The site on this ParB/Sulfiredoxin domain-containing protein from Erysipelotrichaceae posed a mixed chemical problem. Its helices and loops placed aliphatic and aromatic side chains among acidic and basic ones, so a binder had to cover greasy surface while accommodating charges of both signs.

Target sequence: MINKKVHISKIHFTYVESEALIDSIAKRGVAIAVQVNMHDDYYECVDGNKRLTACKILSLQDKKFEMVPVMIMNDYSKAGSAFWGNTQNKH

Starting nanobody (VHH) sequence: QVQLQESGGGLVQAGGSLRLSCAASGRPISEYSMGWYRQAPGKERELVATILIKDIIFYADSVRGRFTIARDNAKNTVYLQMNSLNPEDTAVYYCNARRYPPDDYRVDRYWGQGTQVTVSS

Predicted structure:
């Protein structure tokens, strides 16, 4: 479960229009991150096709919509397996 | 501010072709994302095809491979070439123009009056 911004050109999604959501995102931005699965060289939309469609449309005239907040759903990091720095304890 | 006038509708037999036109006045269509939508009796209006700013094109699955959207900026006109028509394509077809200028909270959106397409079996 990783939240970050990803360039929309790296996200595969289905074009689904919502006039109300386009208008809302134009004014307020994307409030809820789009859910994606990460693959080697692209992201696959799990939930958020309408938000991505709105960002695609808006980005053609406003570059700030090219970067989409995403939540990576296939993150397999475990809580007990968190990375330790190079100063890891020897104990 | 932008006026849109559809034409080219009519009655056609199944398997036939029609070409719809949407003539625009007021502003250049190059500034707009243009679209064709349709509404059959008792159904919601649905997207058929759209050509966005920078000529990025999307089609509804039901028309992909049969319909082609194109724009001619010099004539300020958008076309929908409809081939292999079937009775389920029967609807009123509407032209739409929209744009989303940066830092402008008002959406600039216009609709035509529609043109009837009727496909007989």

All structures and binding outcomes were computed predictions, and none was measured. Numbering ran sequentially along each chain, not by an antibody scheme. Each round made replacements in the reference, meaning the best nanobody so far.

Round 1 tested R98L in CDR3, where Arg98 formed a salt bridge with the target's Glu17. The prediction was a large regression from the reference. No reliable pose emerged, perhaps because the starting interface depended on that charge pair.

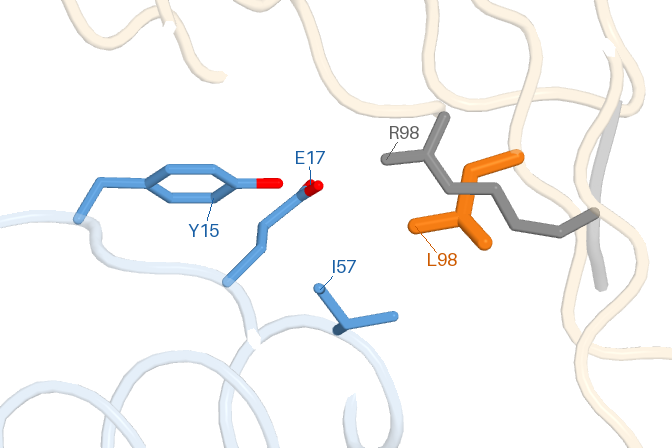
R98L near the target's Tyr15, Glu17 and Ile57, with the old side chain gray, the new one orange and target residues blue. Only one of the repeated predictions is pictured each time, with dashes for its possible hydrogen bonds; the text goes by what most predictions agree on, which may be fewer bonds.

In round 2, I53W replaced a CDR2 isoleucine that rested against the target's Gln61. It greatly weakened predicted binding. The complex could not be modelled with confidence, and the indole may have been too bulky beside this helix.

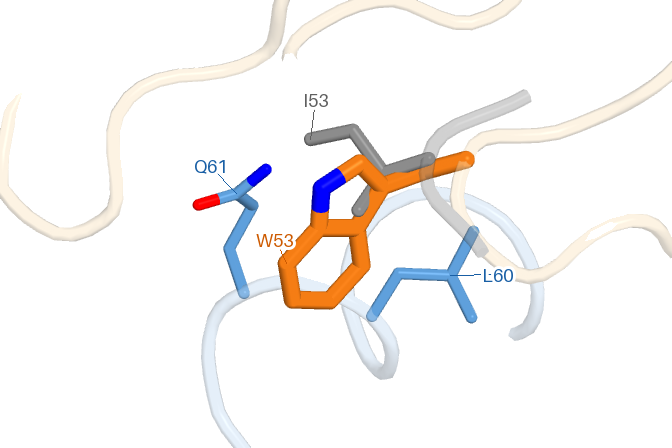
I53W with target residues Leu60 and Gln61.

Round 3 introduced R109P in CDR3, where Arg109 lay against the target's Glu19 and paired with both it and Asp23. For this variant, predicted affinity declined sharply, and the pose was uncertain. Proline offered the acids no charge and may also have constrained the loop.

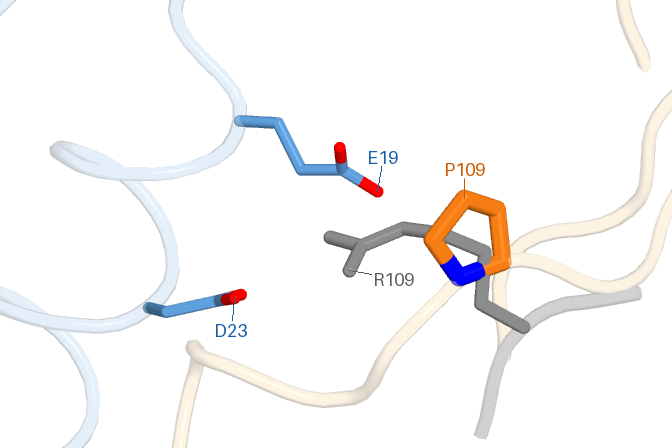
R109P laid onto the earlier design's pose, beside the target's Glu19 and Asp23.

Round 4 combined L52Q/I53D/I56F/R109G. The three CDR2 residues had together covered the target's Ile57, Leu60 and Gln61, while Arg109 engaged Glu19 and Asp23. In predicted binding, the variant was far inferior to the reference and had no dependable pose. Polar groups on a hydrophobic patch and lost salt bridges were both plausible causes.

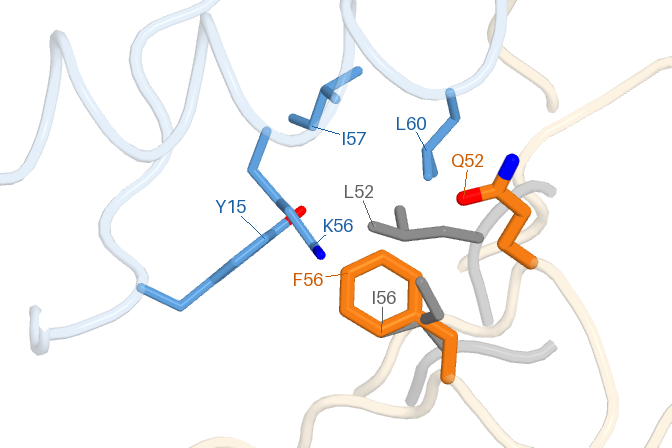
I56F and L52Q laid onto the earlier design's pose, near the target's Tyr15, Lys56, Ile57 and Leu60.

Round 5 made V107T at a CDR3 valine that only grazed the target's Asp23. The variant was predicted to be a much weaker binder, with no trustworthy placement. So faint a contact did not explain the result.

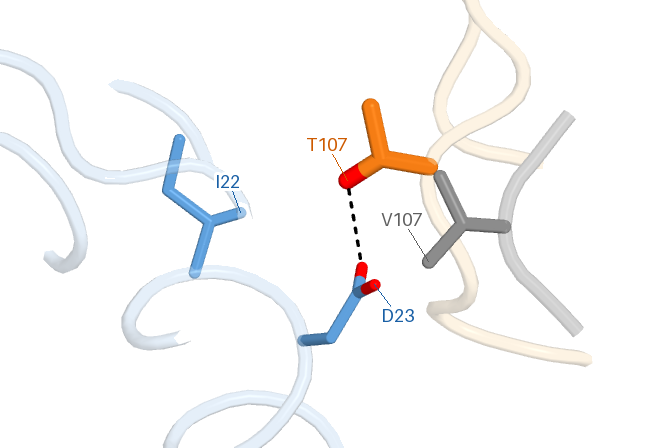
V107T with target residues Ile22 and Asp23.

Round 6 tested I56D/R98K/R99K/R109L. Ile56 had contacted the target's Leu60, Arg99 had brushed Gln61, and Arg98 and Arg109 had paired with its acids. The computed outcome was a steep regression, without a credible pose. A carboxylate beside Leu60 or the changed charge pairing could have been responsible, but the effects were inseparable.

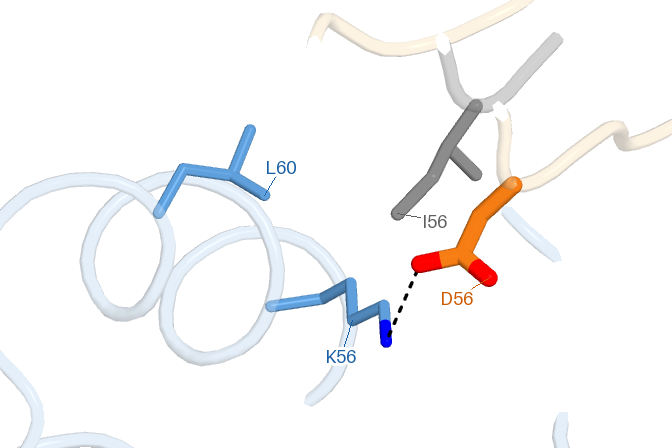
I56D with target residues Lys56 and Leu60.

In round 7, F58I replaced the CDR2 phenylalanine lying against the target's Tyr15. It markedly weakened predicted binding, and no pose was convincing. A branched aliphatic group probably matched Tyr15 less well than a flat ring.

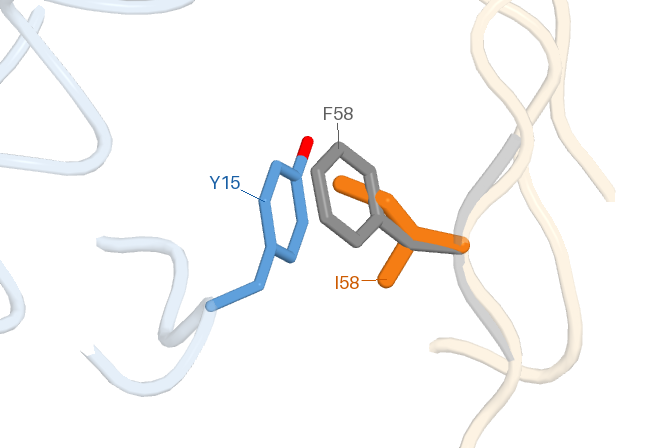
F58I laid onto the earlier design's pose, beside the target's Tyr15.

Round 8 tried F58Y at that same contact with Tyr15. Predicted affinity improved, and the variant became the reference. Tyr58 retained the contact, while the nanobody's framework Tyr37 now packed against the target's Glu17 besides hydrogen-bonding to it. Keeping the ring while adding a hydroxyl may have settled this face more snugly.

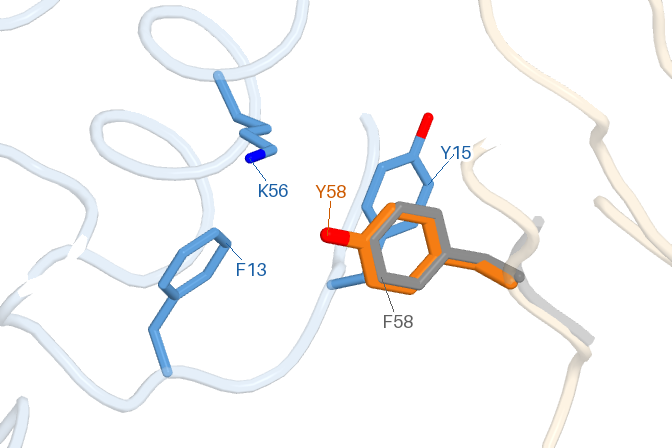
F58Y with target residues Phe13, Tyr15 and Lys56.

Round 9 made I53L, replacing the isoleucine against the target's Gln61. In modelled binding, the variant was superior to the reference and took its place. Leu53 reached the target's Leu60 as well as Gln61, suggesting that branching farther from the backbone fitted the helix better at no cost in bulk.

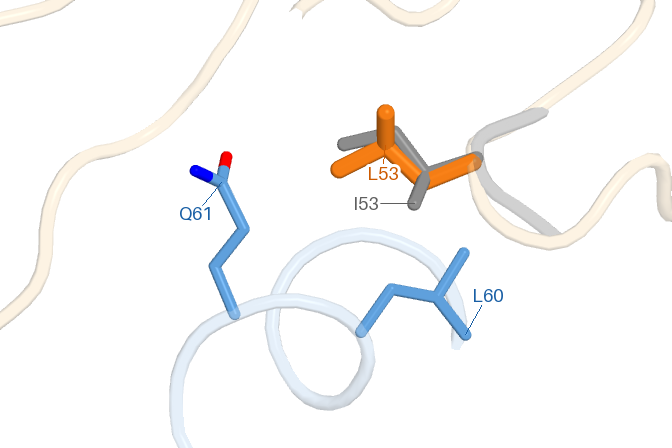
I53L with target residues Leu60 and Gln61.

Round 10 combined S33N/P101N/D103A/Y105K. Ser33 in CDR1 had no stable contact; in CDR3, Pro101 grazed the target's Gln61, Asp103 sat near the like-charged Asp62, and Tyr105 leaned on Lys27. The variant was a stronger predicted binder, and all four replacements were carried forward.

Asn33 lightly touched the target's Ile57 and Leu60, while Asn101 and Ala103 made no lasting contact. Lys105 kept the Lys27 contact but approached the positive Lys64. The nanobody's Arg98 gained a salt bridge to Glu19 and lost a hydrogen bond to Tyr15, its Tyr100 traded Ile22 for packing against Ala26 and Gln61, and its Leu52 left Ile57. Relief of repulsion at Asp62 may have helped, although no replacement was isolated.

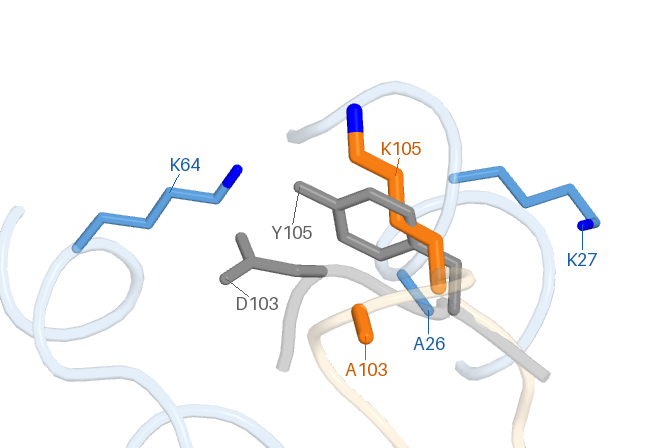
Y105K and D103A with target residues Ala26, Lys27 and Lys64.

Round 11 tested Y58W, again opposite the target's Tyr15. The prediction was a regression from the reference. Trp58 still met Tyr15, but the nanobody lost packing from Tyr37 to Glu17, Leu47 to Tyr15 and Ile56 to Lys56. The larger ring probably held its neighbours off the target.

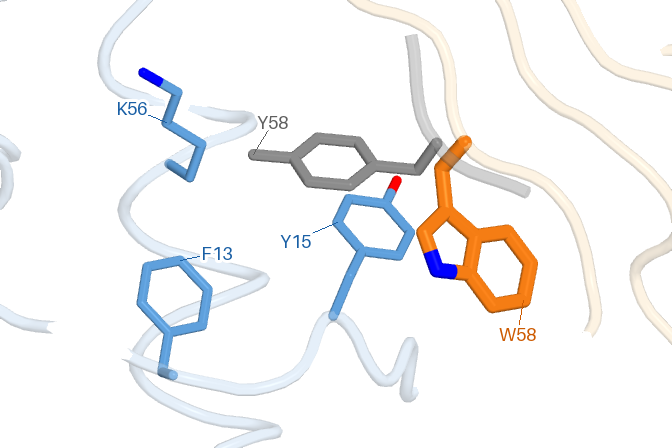
Y58W with target residues Phe13, Tyr15 and Lys56.

In round 12, Y100V replaced a CDR3 tyrosine that contacted the target's Ala26, Leu58, Gln61, Asp62 and Phe65 and made a backbone hydrogen bond to Gln61. It left predicted binding essentially unchanged and was not adopted. Val100 kept only the hydrogen bond. The nanobody's Leu52 regained Ile57, its Val107 shifted from Ile22 to Asp23, its Lys105 withdrew from Lys27 and Lys64, and its Arg106 neared Lys27. These adjustments may have offset the missing ring.

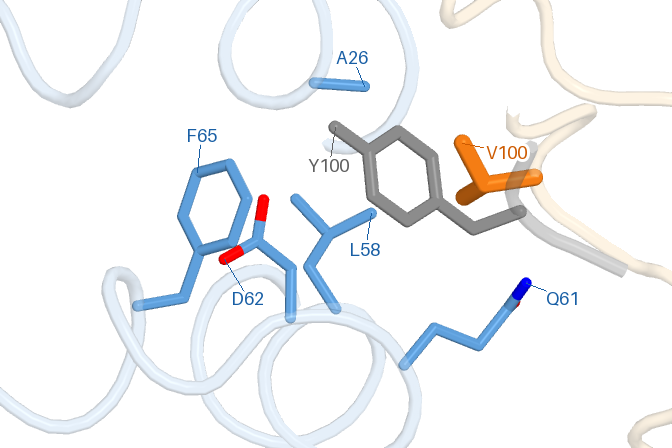
Y100V with target residues Ala26, Leu58, Gln61, Asp62 and Phe65.

Round 13 combined I29V/R98L/D104T/R106D. Ile29 in CDR1 had no persistent contact, Arg98 paired with the target's Glu17 and Glu19 and lay against Ile57, and Asp104 and Arg106 skimmed Lys27. Predicted affinity held about steady, and the reference stayed. Val29 remained out of contact, Thr104 still skimmed Lys27, and Leu98 only brushed Ile57. Asp106, however, formed a salt bridge with Lys27, and Leu52 regained Ile57. These gains, or the replacements adopted earlier, may explain why R98L was tolerated here but not in round 1.

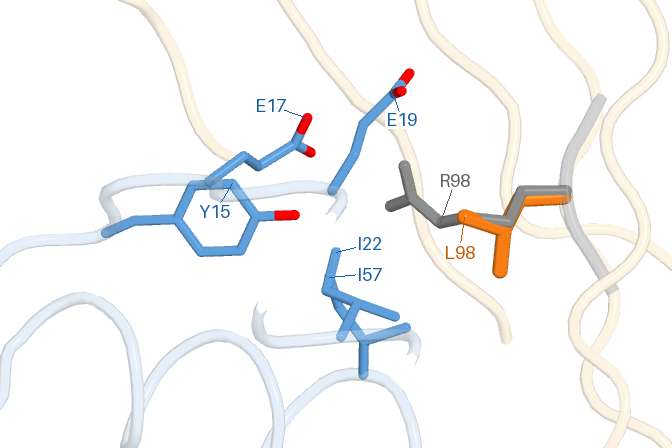
R98L with target residues Tyr15, Glu17, Glu19, Ile22 and Ile57.

Round 14 tested N33R/K54N/Y58N/V107L. Asn33 had grazed the target's Ile57 and Leu60, Lys54 in CDR2 sat near the like-charged Lys63, Tyr58 covered Tyr15, and Val107 contacted Ile22. In predicted binding, the variant was far inferior to the reference. Arg33 paired with Glu17 and Glu19 and packed against Ile57, Asn54 met Leu60, and Asn58 and Leu107 kept their predecessors' partners. Yet the nanobody's Tyr37 lost Glu17 and its Leu47 lost Tyr15. Removing the ring at position 58 was a plausible cause, though not separable from the rest.

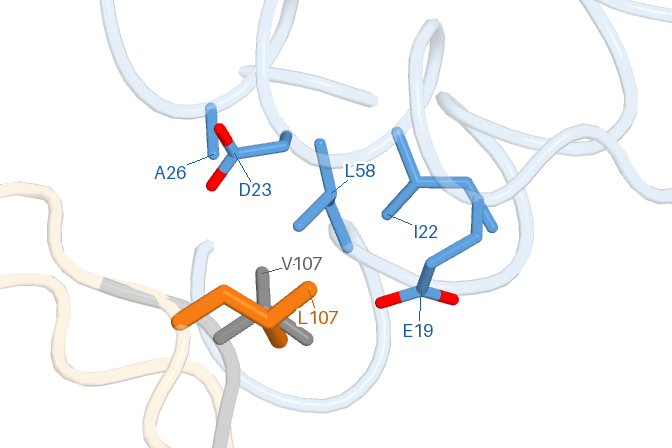
V107L with target residues Glu19, Ile22, Asp23, Ala26 and Leu58.

Round 15 made I56L, where Ile56 contacted the target's Lys56 and Leu60. The variant was predicted to bind about as well as the reference, which was retained. Leu56 kept only Leu60, which the nanobody's Lys54 now also reached, so the changes may have balanced.

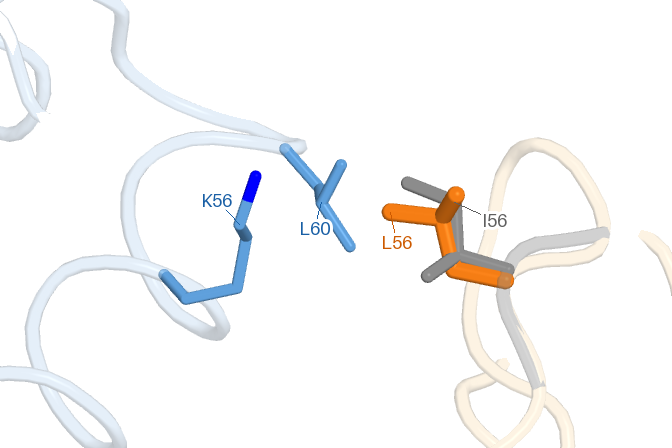
I56L with target residues Lys56 and Leu60.

Round 16 tested R99Y at a CDR3 arginine that scarcely reached the target's Gln61. The prediction showed no real change, and the reference stood. Tyr99 packed against Gln61 and the nanobody's Pro102 against Asp62, but these contacts apparently added little.

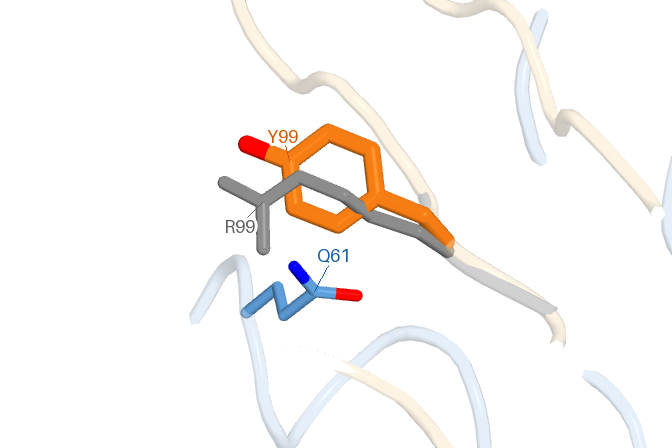
R99Y with target residue Gln61.

The best design overall came from round 10 and carried S33N/I53L/F58Y/P101N/D103A/Y105K. It was predicted to bind far better than the starting nanobody, with a confidently modelled interface.

Final sequence: QVQLQESGGGLVQAGGSLRLSCAASGRPISEYNMGWYRQAPGKERELVATILLKDIIYYADSVRGRFTIARDNAKNTVYLQMNSLNPEDTAVYYCNARRYNPADKRVDRYWGQGTQVTVSS

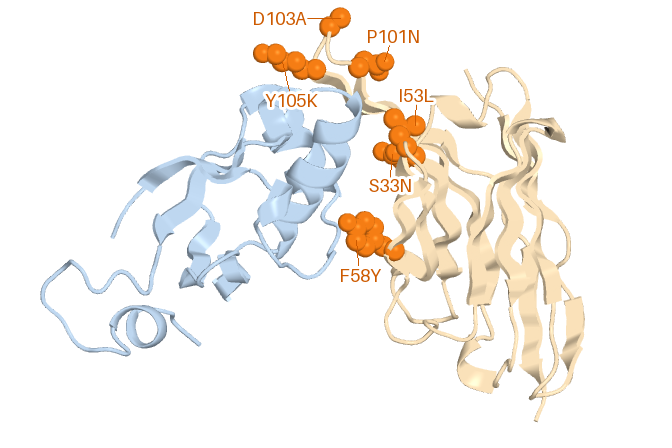
The final complex, with the target pale blue, the nanobody pale orange and side chains differing from the start as orange spheres.

For this target, the predictions favored a six-membered aromatic ring at nanobody position 58, preferably tyrosine, against the target's Tyr15, supported by the nanobody's Leu47 and Thr50 and by Tyr37 at Glu17. They favored medium aliphatic side chains at 52, 53 and 56 over the helix bearing Leu60, with leucine preferred at 53. The acidic patch of Glu17, Glu19 and Asp23 suited the nanobody's Arg98 and Arg109, although Arg98 was dispensable in one combination. Position 100 kept its backbone hydrogen bond with either tyrosine or valine, and position 99 accepted arginine or tyrosine.

The predictions disfavored tryptophan at 53 or 58, isoleucine at 58, threonine at 107 and proline at 109. On evidence from combined replacements only, they also argued against polar residues at 52, 53 and 56, and against an acid beside the target's Asp62. Extra salt bridges did not rescue a design that had lost its framework contacts with Tyr15 and Glu17.